# Recognizing a mixed nonpolar and acidic surface on an ACT-like domain

Burying nonpolar side chains favors association, but taking water away from a charge is costly unless a partner replaces it. The target, a plant bHLH transcription factor ACT-like domain-containing protein from Sesamum, poses both problems at once: where a helix meets its strands, leucines and valines lie beside glutamates. The binder is a helical miniprotein of 78 residues. All structures and outcomes here are computational predictions, not laboratory measurements.

Target sequence: MDASLYLYKLRLQVEAIQKYYHYLINHIQEVKVDKVAGTEYILVKVRCKKSEELLVSILEAFEEMNVNVVEAKLGNCDNLFRVEAILHPHHHDIDATILHQALLSLIQTQTHT

Starting binder, the initial lead: SRAELLARIAEELREDFRAAIRRADEEEMRSILRTGRRLLVEHQSGPILVALAHMRRQFRNFLRRVALGLPPDAGADQ

Co-folded model of the target and the binder:
Amino acid sequence: MDASLYLYKLRLQVEAIQKYYHYLINHIQEVKVDKVAGTEYILVKVRCKKSEELLVSILEAFEEMNVNVVEAKLGNCDNLFRVEAILHPHHHDIDATILHQALLSLIQTQTHT
Amino acid sequence: SRAELLARIAEELREDFRAAIRRADEEEMRSILRTGRRLLVEHQSGPILVALAHMRRQFRNFLRRVALGLPPDAGADQ
């Protein structure tokens, strides 16, 4: 086999693996918002592609919803970003569905392009 | 550990921010917020996120009190 042809085929294999890896990352995005039964606490889990602006945008979404961040855990693996947060509403119960939609929209906006 | 250091820094930021509120020192409040934002982006620390969220809320309350002509530190603990 010609060495140039071998290197070309190897490059194609690497590119295919890279495309599959990016496909998996983009399809394991998750937004989960659950109200803890019998309490006012809200559990939020976000997993998505890492973005410098995302953390601040998530904070701003919480502020718009008038919720306090009681606790948070942040994690990274490659380009995956994970936030787990415990929230408590400041005044009254919030609609977990509205918060979920806001966070989902925010993540989808970060992935357009 | 790095995680323990960042948690301690988060607590120091919160303490410094409370002191800045008591002095009505808006410039220091803004400086601490900039530091917290930079550390959050750079290190992605949960304790820094929590501290920043709390300080940003306190800052909004401070600005609201100033806009309403109320004492800058009134209701900071309420």
């Amino acid at each position: 086999m010609d060495a140039s042809l071998y290197l070309y085929k190897l490059r194609l294999q690497v590119e295919a693996i890279q495309k599959y890896y990016h496909y998996l990352i983009n399809h394991i995005q998750e937004v989960k918002v659950d109200k803890v039964a019998g309490t006012e606490y809200i559990l939020v889990k976000v997993r998505c592609k890492k973005s410098e602006e995302l953390l601040v945008s998530i904070l701003e979404a919480f502020e718009e919803m008038n919720v306090n961040v009681v606790e948070a855990k942040l994690g990274n693996c490659d380009n995956l970003f994970r936030v787990e947060a415990i929230l408590h509403p400041h005044h009254h119960d919030i609609d977990a569905t509205i918060l979920h939609q806001a966070l989902l929209s925010l993540i989808q906006t970060q992935t357009h392009t | 550990s790095r995680a323990e250091l960042l948690a301690r820094i988060a607590e120091e930021l919160r303490e410094d921010f409370r002191a800045a509120i008591r002095r009505a020192d808006e410039e220091e409040m803004r400086s601490i917020l900039r530091t917290g934002r930079r550390l959050l982006v750079e290190h992605q620390s949960g304790p820094i996120l929590v501290a920043l969220a709390h300080m940003r809320r306190q800052f909004r309350n401070f600005l609201r009190r100033v806009a309403l002509g109320l004492p800058p530190d009134a209701g900071a603990d309420q």

Substitutions always refer to the binder.

## 1. V41F

Val41, in the binder's second helix, touches target Glu52. With V41F, predicted affinity increases, and this design becomes the current lead. The ring reaches target Ser51 and Phe81 as well as Glu52, probably covering surface that valine leaves open.

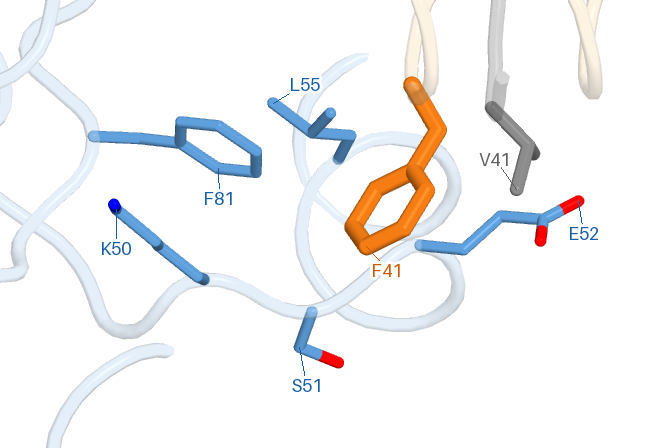
V41F near target Lys50, Ser51, Glu52 and Phe81, with the old side chain gray, the new one orange and target residues blue. Only one of the repeated predictions is pictured each time, with dashes for its possible hydrogen bonds; some don't hold up in repeat predictions, and the text doesn't count them.

## 2. L40V and L49F

Binder Leu40 rests against target Leu55 and Leu74, while Leu49, in the third helix, meets Leu59, Ala72 and Leu74. The pair comes out ahead in the prediction and is carried forward. Val40 retains only Leu55, but Phe49 adds Leu55, Phe62, Val69 and Val83. Better filling of this nonpolar pocket is a likely explanation, although neither substitution is tested alone.

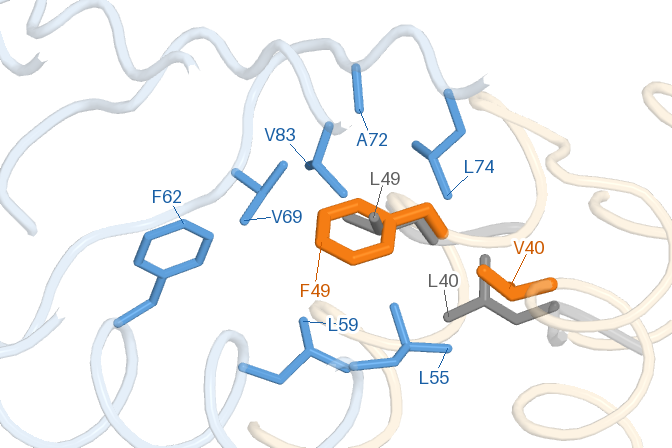
L40V and L49F among target Leu55, Leu59, Phe62, Val69 and Leu74.

## 3. F41A

Binder Phe41 now lies along target Lys50, Ser51 and Glu52. Predicted affinity decreases with F41A, which is set aside. Alanine reaches only Glu52, supporting the idea that this position benefits from a broad side chain.

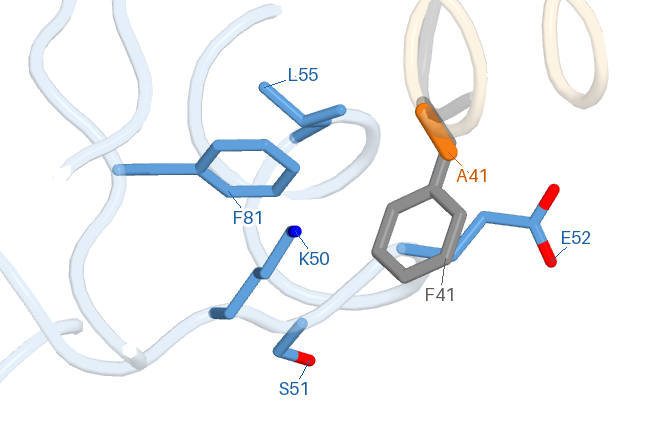
F41A beside target Lys50, Ser51 and Glu52.

## 4. V40W and Q44V

Binder Val40 touches target Leu55. Gln44, in the following loop, contacts target Leu74, Gly75 and Phe81 and hydrogen-bonds to Asn76. This design scores far below the current lead. Trp40 gains Leu74 and Phe81, but Val44 cannot form the hydrogen bond, and binder Arg37 and Phe49 lose contacts. The bulky indole may displace its neighbors, though either substitution could be responsible.

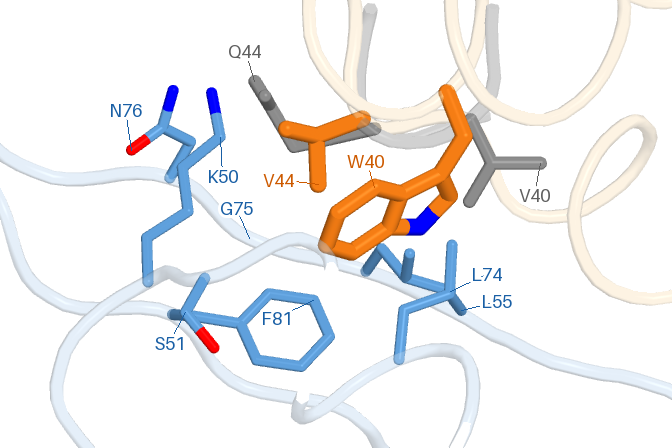
V40W and Q44V near target Leu55, Leu74, Asn76 and Phe81.

## 5. V40L and Q44D

The same binder residues, Val40 beside target Leu55 and Gln44 bonded to Asn76, become leucine and aspartate. Predicted affinity is essentially unchanged, and the lead stands. Leu40 adds Leu74, while Asp44 trades the hydrogen bond for a salt bridge with target Lys50, perhaps an even exchange.

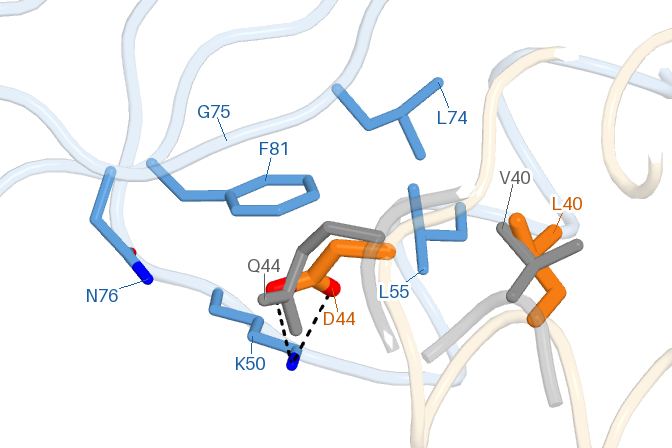
V40L and Q44D near target Lys50, Leu55, Leu74 and Asn76.

## 6. G36A

Gly36, in the binder's second helix, has no persistent target contact. G36A scores level with the current lead and is not kept. Alanine generally suits helices better, but its methyl group finds no partner on the target.

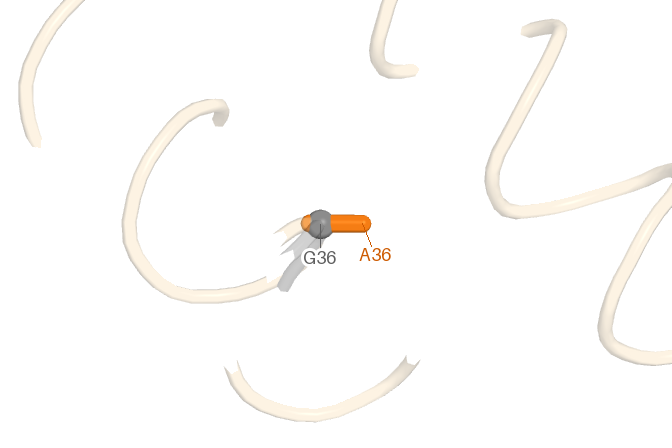
G36A, with no target residue near enough to draw.

## 7. F49A and R56A

Binder Phe49 occupies the nonpolar pocket, and Arg56 touches target Leu59 while forming salt bridges with Glu60 and Glu63. The double alanine design falls far behind in the prediction. No reliable binding arrangement emerges, plausibly because a large buried surface and the charge pairs disappear together.

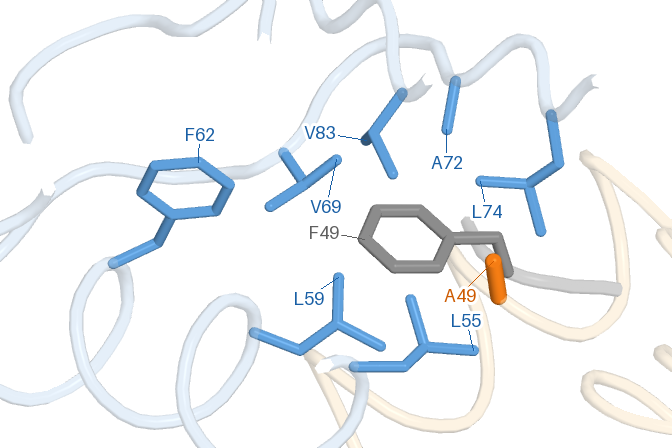
F49A amid target Leu55, Leu59, Phe62, Val69 and Val83.

## 8. R56Y

Here binder Arg56, the partner of target Glu60 and Glu63, changes alone. The prediction is about even, so arginine stays. Tyr56 lies against target Val56 and Leu59 without salt bridges. Those bridges appear replaceable, which points toward Phe49 as the greater loss in design 7.

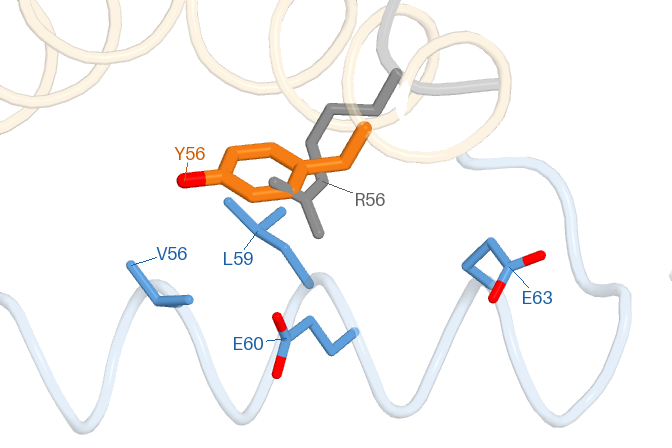
R56Y near target Val56, Leu59, Glu60 and Glu63.

## 9. F49N and A53L

Binder Phe49 fills the pocket, and Ala53, a helical turn away, touches target Val69. Predicted affinity decreases sharply, and the model cannot place this binder with confidence. A polar amide is probably ill suited to the pocket, and leucine may crowd position 53; their effects are not separated.

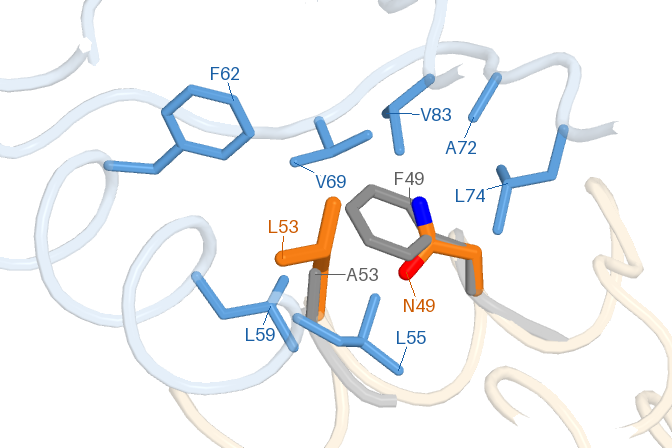
F49N and A53L, overlaid on the current lead's pose, near target Leu59, Phe62 and Val69.

## 10. R37K and F41Y

Binder Arg37 touches target Val56 and forms a salt bridge with Glu52; Phe41 covers Lys50 through Glu52. The design neither gains nor loses appreciably in the prediction and is not adopted. Lys37 keeps only Val56. Tyr41 preserves the ring's contacts and adds a backbone hydrogen bond with Lys50, suggesting that either aromatic residue fits.

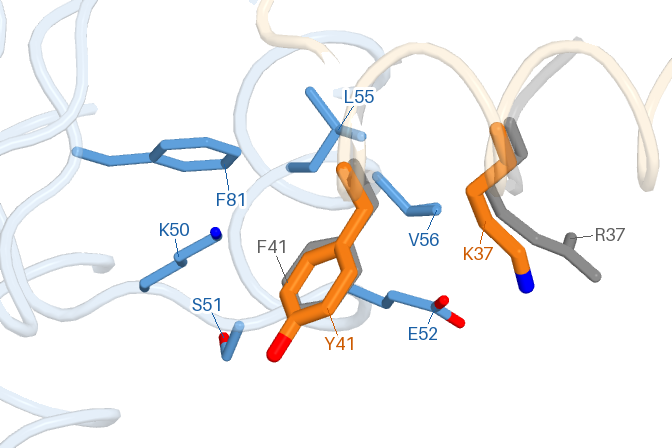
R37K and F41Y beside target Lys50, Ser51, Glu52 and Val56.

## 11. G46E and R57D

In the binder's third helix, Gly46 grazes target Ala72 and Leu74, while Arg57 hydrogen-bonds to Asn68 and contacts His90. The result scores far below the current lead. Glu46 touches Ala72 but brings negative charge close to target Glu71, and Asp57 loses the hydrogen bond and hardly reaches His90. Repulsion and lost contact may both contribute.

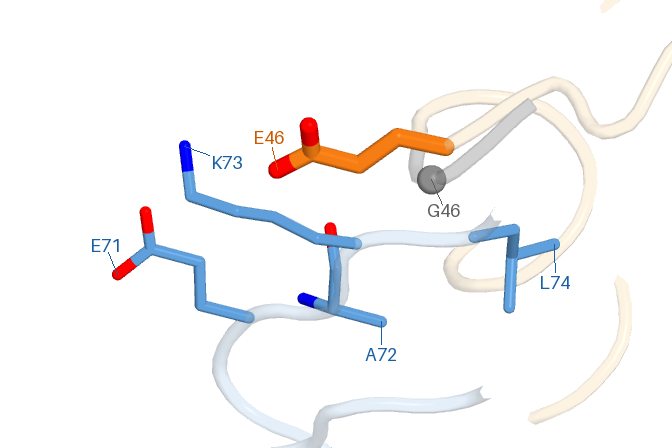
G46E beside target Glu71, Ala72, Lys73 and Leu74.

## 12. Q44F and R56D

Binder Gln44 bonds to target Asn76, and Arg56 pairs with Glu60 and Glu63. With both replaced, the design comes out behind in the prediction. Phe44 adds Lys50 but lacks the hydrogen bond, Asp56 retains only Leu59, and binder Arg60 loses its bridge to Glu63. Since neutral tyrosine is tolerated at 56, an acid near the glutamates may be the difficulty, though Phe44 could share the blame.

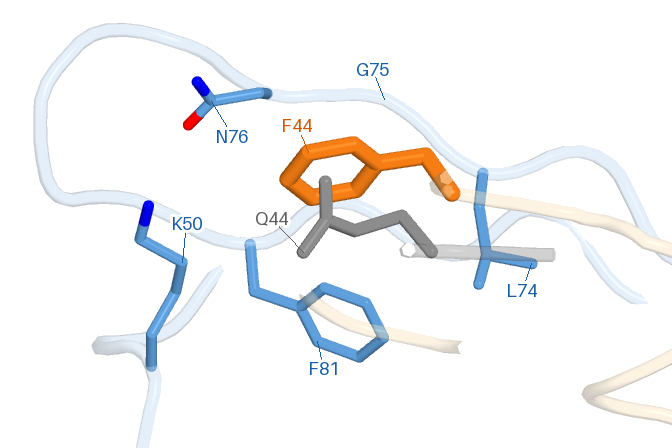
Q44F near target Lys50, Leu74, Asn76 and Phe81.

## 13. A53M

Binder Ala53 makes a compact contact with target Val69. On lengthening it to methionine, predicted affinity decreases. Met53 gains Leu59, but binder Phe49 loses Val83, and Arg56 loses Leu59 and Glu60. The extra bulk seems to disturb neighboring interactions.

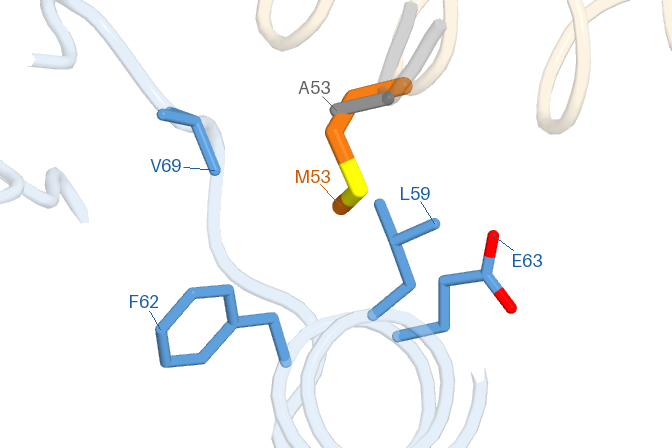
A53M among target Leu59, Phe62, Glu63 and Val69.

## 14. R37Q and G75A

Binder Arg37 contacts target Val56 and pairs with Glu52; the binder's Gly75, in its fourth helix, makes no lasting target contact. This design scores above the current lead and replaces it. Gln37 keeps both partners, exchanging the salt bridge for a hydrogen bond, while Ala75 remains off the interface. A neutral amide may be cheaper to desolvate, or alanine may steady its helix; the contacts do not settle the cause.

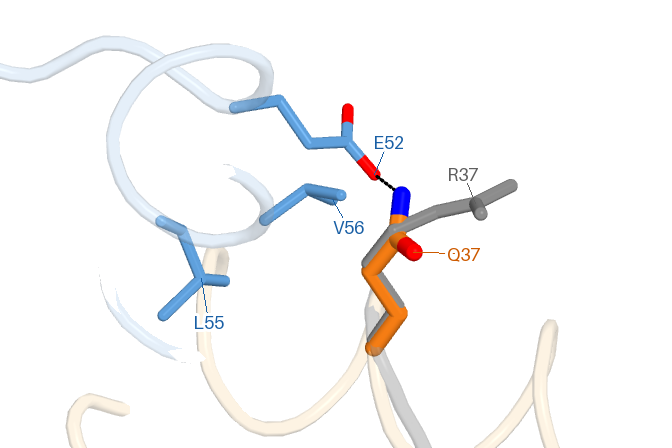
R37Q beside target Glu52, Leu55 and Val56.

## 15. V50N

Val50, in the binder's third helix, lies along the target strand from Val69 to Ala72. V50N trails the current lead in the prediction. Asparagine hydrogen-bonds to the backbone of target Val70, which apparently does not repay the loss of valine's broader contact.

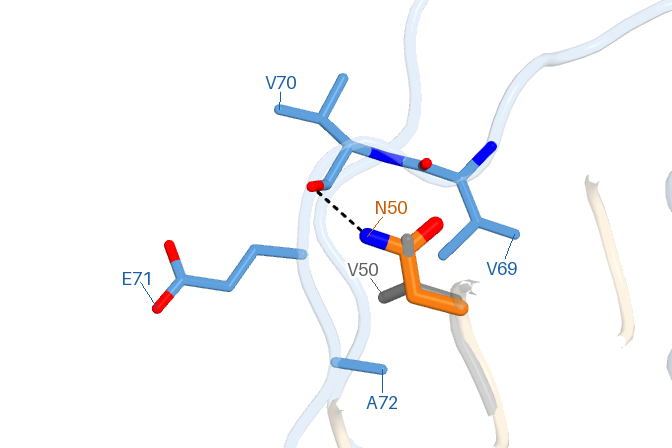
V50N along target Val69, Val70, Glu71 and Ala72.

## 16. S45Y and L52M

Ser45, in the binder's loop, only brushes target Leu74, and binder Leu52 touches Leu59. Predicted affinity decreases, so neither substitution is kept. Tyr45 and Met52 have the same partners as their predecessors, leaving the decline unexplained.

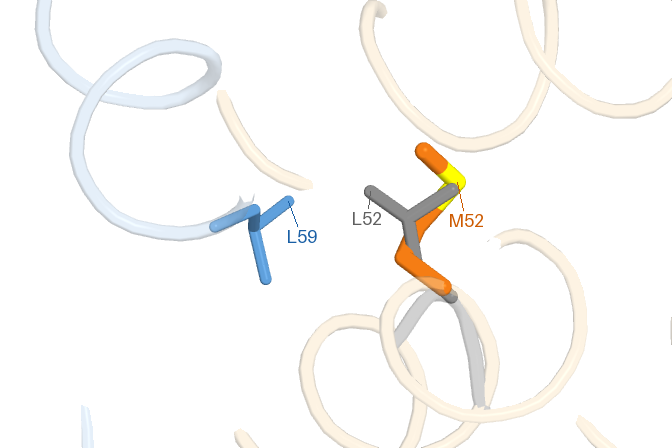
L52M beside target Leu59.

## What the target asks of a binder

The best overall is design 14, carrying R37Q, L40V, F41F's aromatic ring in place of Val41, L49F and G75A. It scores far above the starting binder, and its interface is predicted with confidence.

Final binder: SRAELLARIAEELREDFRAAIRRADEEEMRSILRTGQRLVFEHQSGPIFVALAHMRRQFRNFLRRVALGLPPDAAADQ

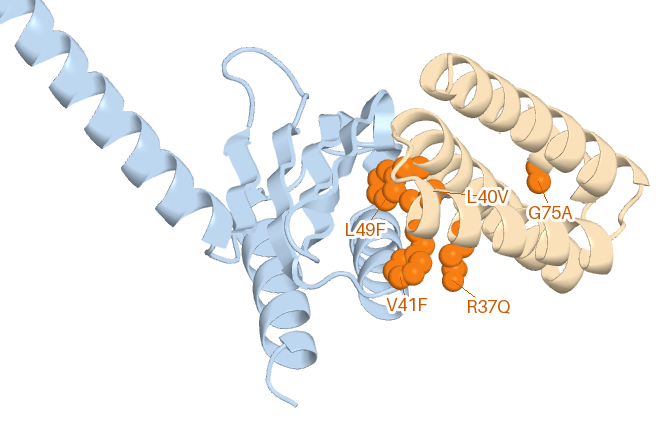
The final complex, with the target pale blue, the binder pale orange and side chains that differ from the start as orange spheres.

The predictions favor phenylalanine at binder position 49, in the pocket lined by target Leu55, Leu59, Phe62 and Val69, and an aromatic ring at 41, over target Lys50 through Glu52. Around these they favor modest nonpolar side chains: valine or leucine at 40, valine at 50 and alanine at 53.

At the margins, the favored binder offers Gln37 to target Glu52, a polar residue at 44, Arg57 to Asn68 and His90, and Arg60 to Glu63; position 56 accepts arginine or tyrosine. The predictions discourage shrinking the aromatic residues, enlarging 53 and placing asparagine at 50. Less certainly, because these changes come in pairs, they also discourage tryptophan at 40 and acids at 46, 56 or 57.